# Changing a minibinder against MutT, residue by residue

A surface that mixes acidic side chains with hydrophobic patches poses a chemical problem: a binder has to cover the nonpolar groups without leaving buried charges unpaired. Such a site lay on this target, the DNA mismatch repair protein MutT from the Terrabacteria group, possibly represented here by a single domain. An 88-residue minibinder met it with two helices and the loop between them.

Target sequence: MGYVEEIRHFIGKRPLLLPGAIVLVFDATQRILLQQRLDGSWGLPGGVMEPGESCEETARREVFEEAGLTLGALELVGVLSGEDQHVFCLNGDEVYSVTVAYATREFTGELVVDFTESLAMRFFAPDELPRTEMTRNARHVVDKYSEDATRM

Starting binder: GPSELELAVALLLVKGMYESRRKARRKLWQISDERVSEAIYRVVREKIASLGPEALRFADEAYERYKDYSDEELERAVRELERELGLQ

Predicted structure:
């Protein structure tokens, strides 16, 4: 039984604050890695923090599990939290996510797509991003990273 | 009894549905078990298409049999199929 399932046993339907991490992974030609979920939407690779992990460790573990890539240096992009991260799950559970977003241009390994989690994993050129099919968080992080780089 | 091909196709599908439903819930993806199972079914058909129409028929039959199983029922089915195939 996973950590979230255990906690839910004790708190029922009350809102849960749930930390996690997502990563902008850039290849050598500055394309961005996206994961196509089973519902067809495109998101950034990542997932929920396990007890004892740092946010960086979560990011590294999730990207390796999802894509087969071992990440190098991670740059902090920002933290997504607050009302915009409110999730009503289909089972009636309520979550407020706290998601740490990283970026990296360093990785080794070859993409390995796990079809039980992903329809596809692909690198997209920035001007070819499937924006109408991307998740809100993925669009936000991509835009924030681009805006910060341009202004700073 | 069922052929090795039929058992292998059923296992691929059932294990895929079981694992994917659990992963989607861990990721908090707002996607129903039914939608997850349907997506896995399509992926399995794509992966086995080169094996011919018999393999596709086995996938279709397995999907209809297992699509409404609970997680506990799918887990048991995985163990049973693995045993029949001589796997762990």
């Amino acid at each position: 039984m996973g950590y979230v399932e255990e906690i839910r046993h004790f708190i029922g339907k009350r809102p849960l604050l749930l930390p996690g991490a997502i990563v902008l992974v850039f290849d050598a030609t500055q394309r961005i890695l996206l994961q196509q979920r089973l519902d067809g939407s495109w998101g950034l690779p990542g997932g929920v923090m396990e007890p004892g992990e740092s946010c960086e460790e979560t990011a590294r573990r999730e990207v390796f599990e999802e894509a087969g890539l071992t990440l190098g240096a991670l740059e902090l992009v920002g933290v997504l939290s607050g009302e915009d991260q409110h999730v009503f799950c289909l089972n009636g559970d309520e979550v407020y996510s706290v998601t740490v977003a990283y970026a990296t241009r360093e990785f080794t390994g070859e993409l390995v797509v796990d079809f039980t989690e992903s329809l596809a994993m692909r690198f997209f050129a920035p001007d070819e991003l499937p924006r109408t099919e991307m998740t809100r968080n993925a669009r936000h992080v991509v835009d924030k990273y681009s805006e910060d780089a341009t202004r700073m | 009894g069922p052929s090795e091909l039929e058992l292998a196709v059923a296992l691929l599908l059932v294990k895929g549905m079981y694992e994917s439903r659990r992963k989607a819930r861990r990721k908090l993806w707002q996607i129903s078990d039914e939608r997850v199972s349907e997506a896995i079914y399509r992926v399995v058909r794509e992966k086995i298409a080169s094996l011919g129409p018999e393999a596709l028929r086995f996938a279709d039959e397995a999907y209809e049999r297992y699509k409404d199983y609970s997680d506990e029922e799918l887990e048991r089915a995985v163990r049973e199929l693995e045993r029949e195939l001589g796997l762990q």

All structures and outcomes here were computed rather than measured, so real binding may differ. Each design was made from the parent, meaning the leading design at that point, and compared with it. Changes always refer to binder residues.

1. S20G was superior to the starting design by the score. In the binder's first helix, S20 had rested against the target's loop residue T116 and hydrogen-bonded to its backbone, whereas glycine only grazed it. Losing a bond does not explain a gain, but removing the side chain may have eased a tight fit against this loop. The design became the parent.

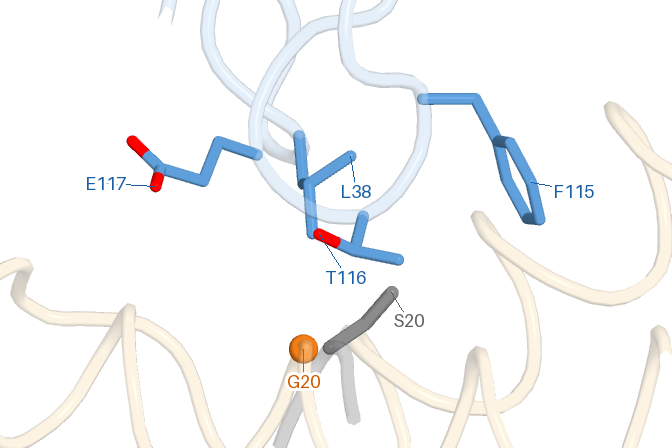
S20G beside target L38, F115, T116 and E117, with the old side chain gray, the new one orange and target residues blue. In every panel, a dashed line is a polar contact in that particular model; only those that persist from model to model count as bonds in the text.

2. E19R gave an inferior score and was dropped. In the first helix, E19 had leaned on target T116; arginine kept that contact and added a salt bridge to target D114. The contacts alone do not explain the decline. Binder K23 already paired with D114, so a second positive charge may have offered little.

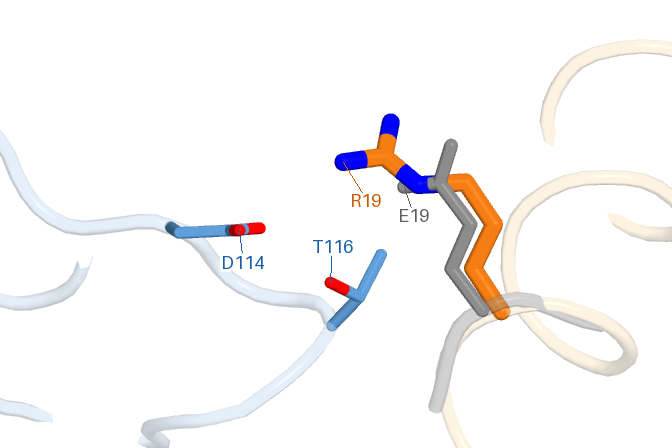
E19R with target D114 and T116.

3. V43I left the score about level. Valine, in the second helix, touched target F115, and isoleucine's extra carbon also reached target L119. Both side chains suited this hydrophobic patch, and the longer reach brought no evident benefit. The parent stayed as it was.

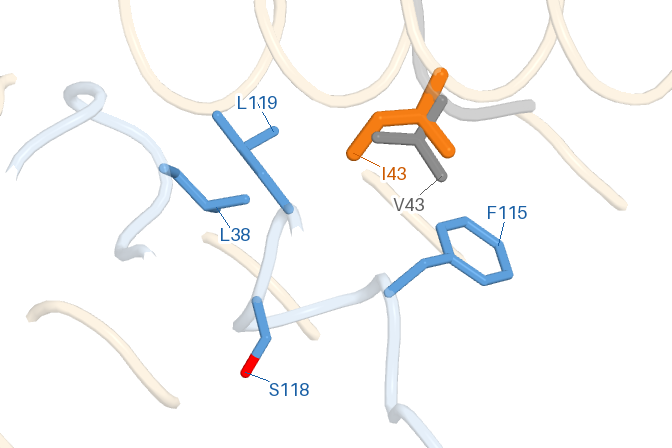
V43I near target L38, F115 and L119.

4. K23V proved inferior by the score. This first-helix lysine had formed a salt bridge with target D114, hydrogen-bonded to T116 and lain against E117. Valine, short and nonpolar, kept only the last contact. Binder K27 also lost its bridge to E117, and binder W29 left target Q35 and E117 while gaining L38. The lysine probably helped to seat this whole region, and it was retained.

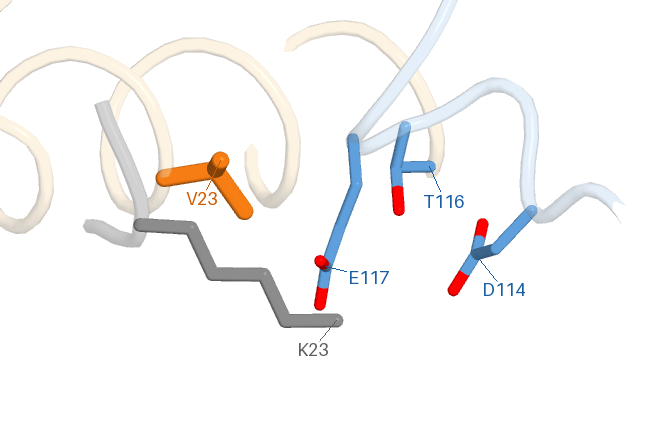
K23V facing target D114, T116 and E117.

5. With E38S, the score was essentially unchanged. Neither residue at this second-helix position made lasting contact with the target. A salt bridge appeared elsewhere, between binder R26 and target E50, without any net benefit. The change was not kept.

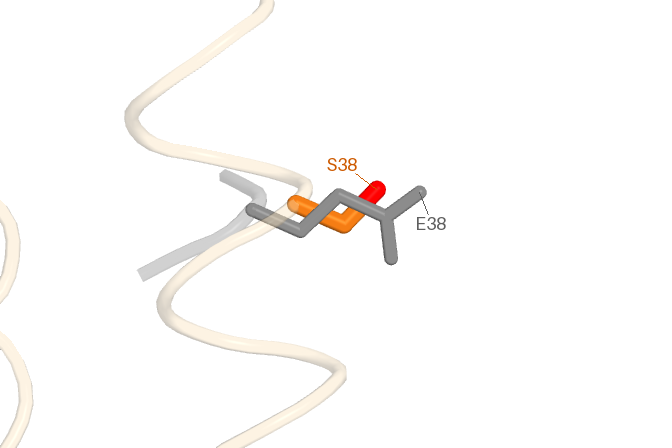
E38S, with no target residue near enough to be drawn.

6. K27G was far inferior to the parent by the score. From the end of the first helix, K27 had bridged to three target glutamates, E62, E66 and E117, while hydrogen-bonding to the backbone of G46 and touching G47. Glycine did none of this, and binder W29 and V36 lost their respective contacts with target Q35 and L38. The likely cause was an acidic cluster left without its positive partner, so K27 stayed.

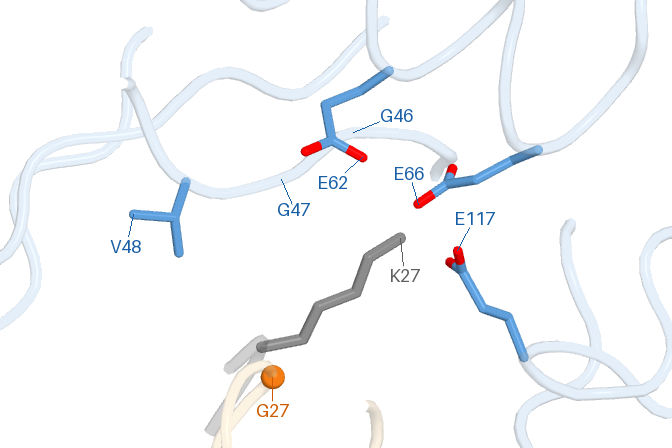
K27G at the target's G46, E62, E66 and E117.

7. R35V produced a superior score and became the parent. In the preceding parent, this second-helix arginine had only brushed target D39, whereas valine settled against it. Binder I31 lost its contact with target L38. Although an arginine beside an aspartate looks attractive, a compact side chain may have fitted here with less cost in flexibility.

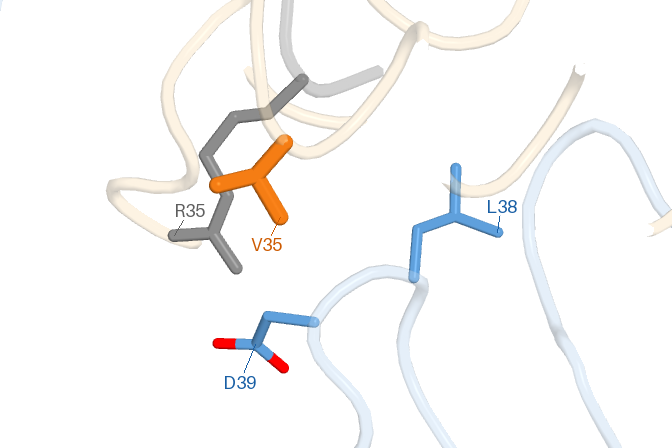
R35V next to target L38 and D39.

8. V43I, made again in the new parent, scored about the same as that parent. As before, isoleucine extended the contact from target F115 to L119. The change at binder position 35 had apparently not made this extra reach any more useful, and valine remained.

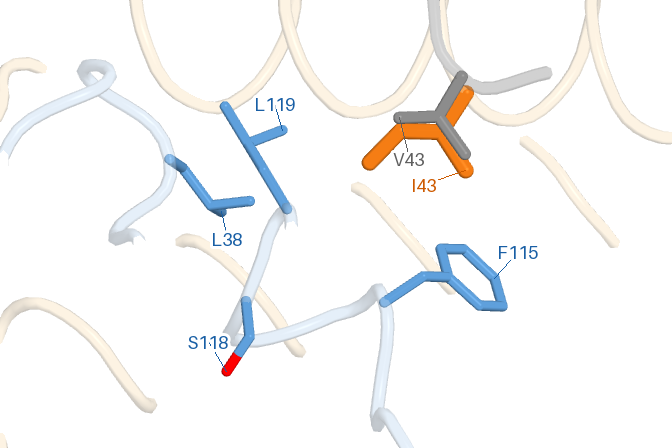
V43I by target L38, F115 and L119.

9. V36L+I40T+K47R came out far inferior by the score and was discarded. All three changes lay in the second helix. Leucine still met target L38, as valine had. Threonine gave up isoleucine's contacts with target F115 and T116 and scarcely reached L38, while arginine lost lysine's contact with F115. Uncovering that aromatic ring was a plausible cause, though no single change could be blamed.

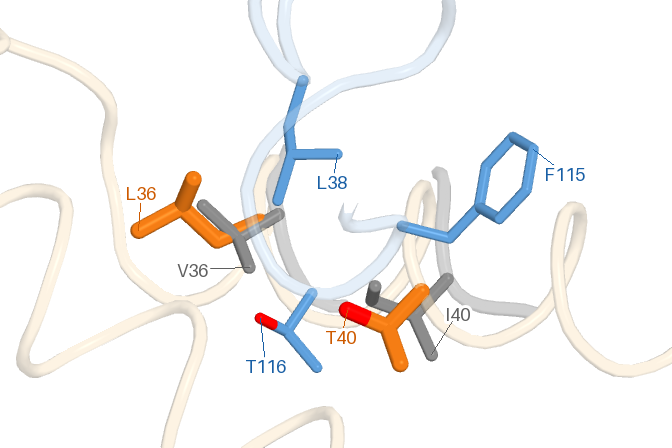
I40T and V36L with target L38, F115 and T116.

10. W29Y+V36I+V43I was superior by the score, and all three changes passed into the parent. In the binder's loop, tryptophan had lain against target Q35, R37 and E117; the smaller tyrosine kept R37 and hydrogen-bonded to Q35. I36 maintained the contact with target L38, and I43 reached both F115 and L119. Binder K27 lost its bond to the target's G46 backbone. Since V43I alone had been neutral, the gain probably involved W29Y, V36I or both, but neither was tested separately.

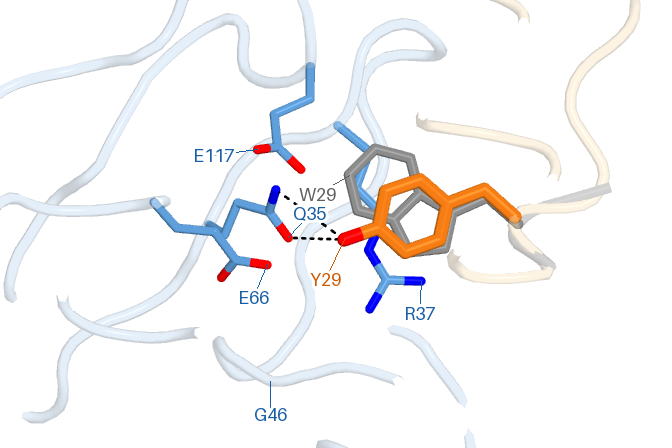
W29Y among target Q35, R37, E66 and E117.

11. V35R, a return to the original residue, was inferior by the score. Arginine touched target D39, as valine had, and also hydrogen-bonded to its backbone, while binder I31 regained target L38. These additions did not explain the result. It agreed with design 7, however: valine was favored in both directions of the swap, and it stayed.

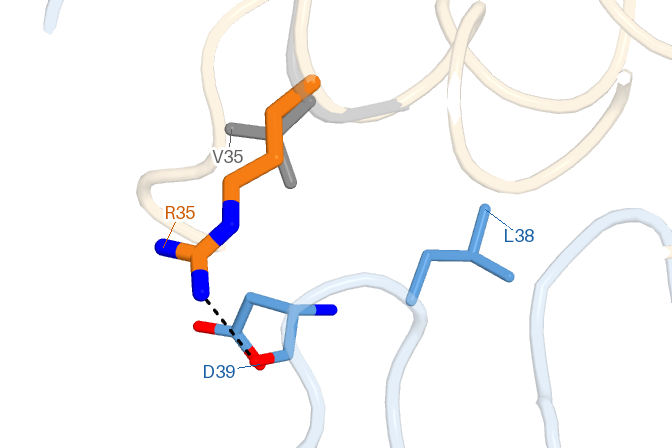
V35R alongside target L38 and D39.

12. For Y29L+I36T+A39R, the score was far inferior. The binder could not be placed reliably on the target, so its new contacts were unknown. In the parent, Y29 had engaged target Q35 and R37, while I36 and A39 both rested on target L38. Leucine lacks tyrosine's hydroxyl, threonine is more polar than isoleucine, and arginine is much bulkier than alanine. Any of these differences could have mattered, and none of the changes was kept.

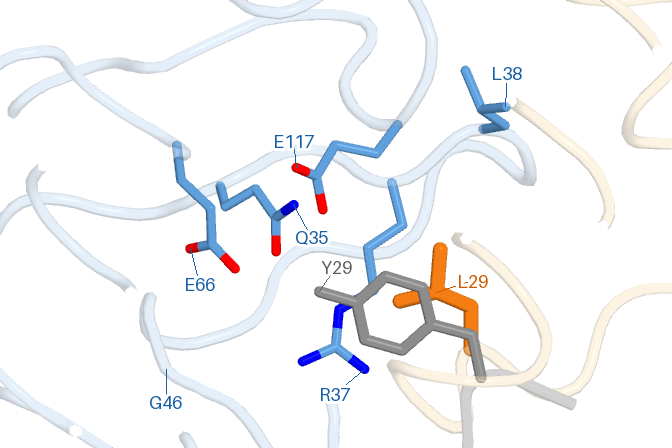
Y29L laid onto the parent's pose, near target Q35, R37 and L38.

13. I43V made no appreciable difference to the score. Valine kept target F115 and let go of L119. Elsewhere, binder I40 gained contact with F115, and binder K27 recovered its bond to the target's G46 backbone. This reinforced the view that either branched side chain served at position 43. The parent kept isoleucine.

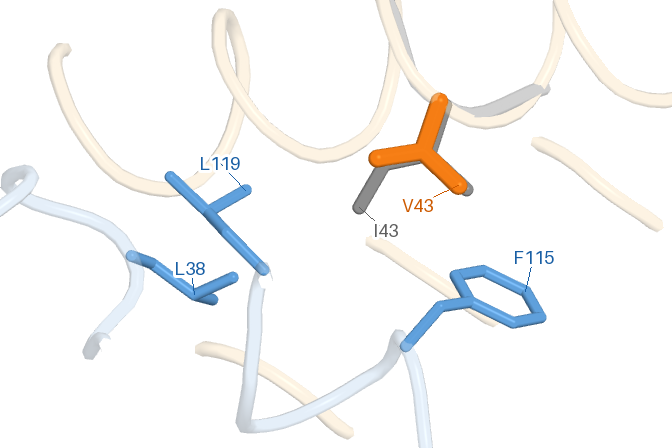
I43V with target L38, F115 and L119.

14. L28I was inferior by the score. From the binder's loop, leucine had spanned two target strand residues, L18 and V95, but isoleucine reached only L18. Binder Q30 lost its contact with target C89 and its bond to the L90 backbone, bonding to the F88 backbone instead. The two isomers are similarly hydrophobic, so shape was the likely issue: branching nearer the backbone may have shifted the loop. Leucine was retained.

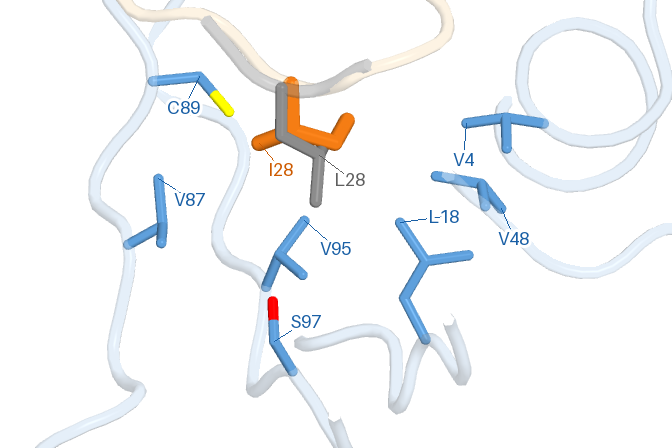
L28I near target L18, V87, C89 and V95.

15. V14A scored on a par with the parent and was not adopted. This first-helix position did not engage the target with either side chain. Binder R26 came close to target R61, a pairing of like charges, but no clear penalty followed.

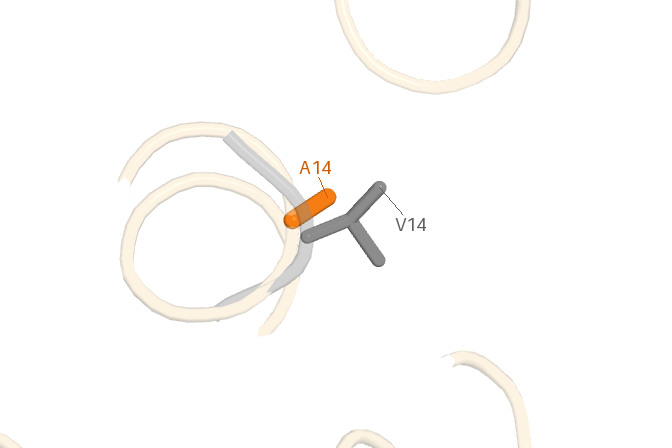
V14A, with no target residue within drawing range.

16. I31F gave a far inferior score. In the binder's loop, isoleucine had touched only target D39, while phenylalanine spread across R37, L38 and D39. Binder K27 regained its bond to target G46, but binder Q30 lost its hold on target C89 and the L90 backbone. The ring may have won its extra contacts by pushing the loop out of place. I31 stayed.

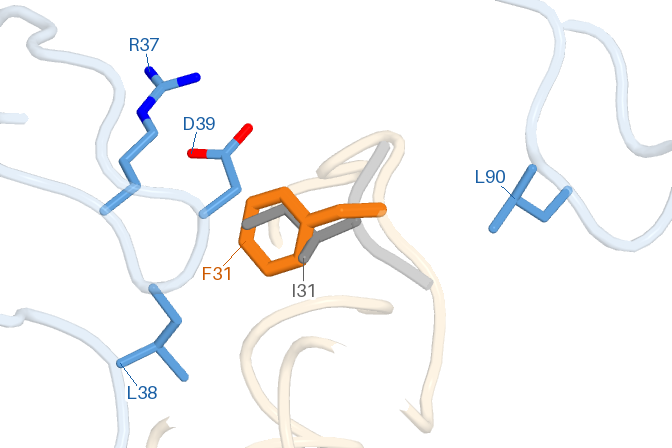
I31F beside target R37, L38, D39 and L90.

17. R22V+K23H+L28Q was inferior to the parent by the score and was set aside. Valine removed the salt bridge from binder R22 to target E5. Histidine preserved K23's hydrogen bond to target T116 and its contact with E117, but not the bridge to D114. Polar glutamine kept target L18 and lost V95, while binder K27 regained its bond to target G46. The losses at positions 23 and 28 echoed designs 4 and 14, although their separate effects here were unresolved.

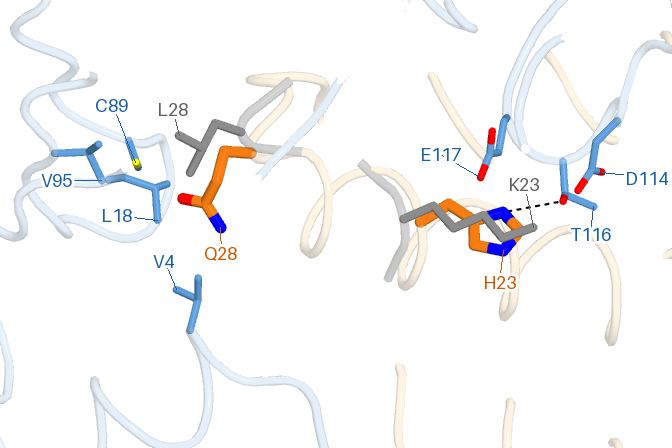
L28Q and K23H with target L18, V95, D114, T116 and E117.

Design 10 was the best overall. It carried S20G+W29Y+R35V+V36I+V43I, was far superior to the starting design by the score, and had a confidently predicted interface.

Final binder: GPSELELAVALLLVKGMYEGRRKARRKLYQISDEVISEAIYRIVREKIASLGPEALRFADEAYERYKDYSDEELERAVRELERELGLQ

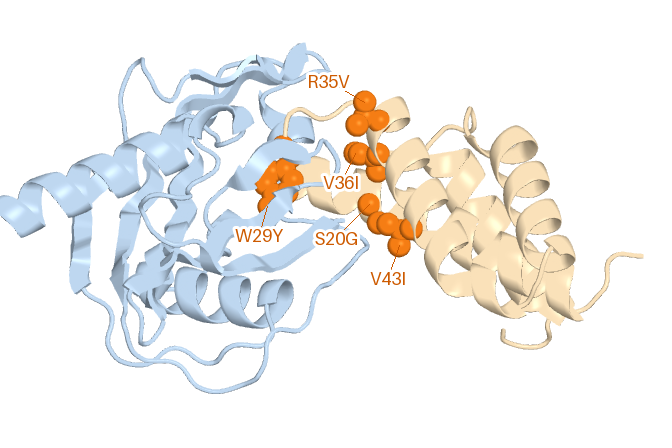
The final complex, with the target pale blue, the binder pale orange and side chains that differ from the start as orange spheres.

The predictions favored positive charge at particular places on the binder's first helix: K27 for the target's E62, E66 and E117, and K23 for its D114 and T116 loop. Binder R22 paired with target E5, though its value was never isolated. Extra charge was not generally rewarded, since glutamate outperformed arginine at position 19 and valine did so at 35. Glycine was preferred to serine at 20.

In the binder's loop, the predictions favored L28 over target L18 and V95, and isoleucine rather than a bulky ring at 31. The binder's Q30 contacts with target C89 and L90 appeared worth preserving, and its Y29, bonded to target Q35, belonged to the best combination. On the second helix, nonpolar I36, A39 and I40 covered target L38, while K47 and either valine or isoleucine at 43 covered F115. Combinations that put polar or charged groups at 36, 39 or 40 fared very poorly. The modelled results argued against removing the lysines at 23 and 27, crowding the loop, or assuming that more contacts meant tighter binding.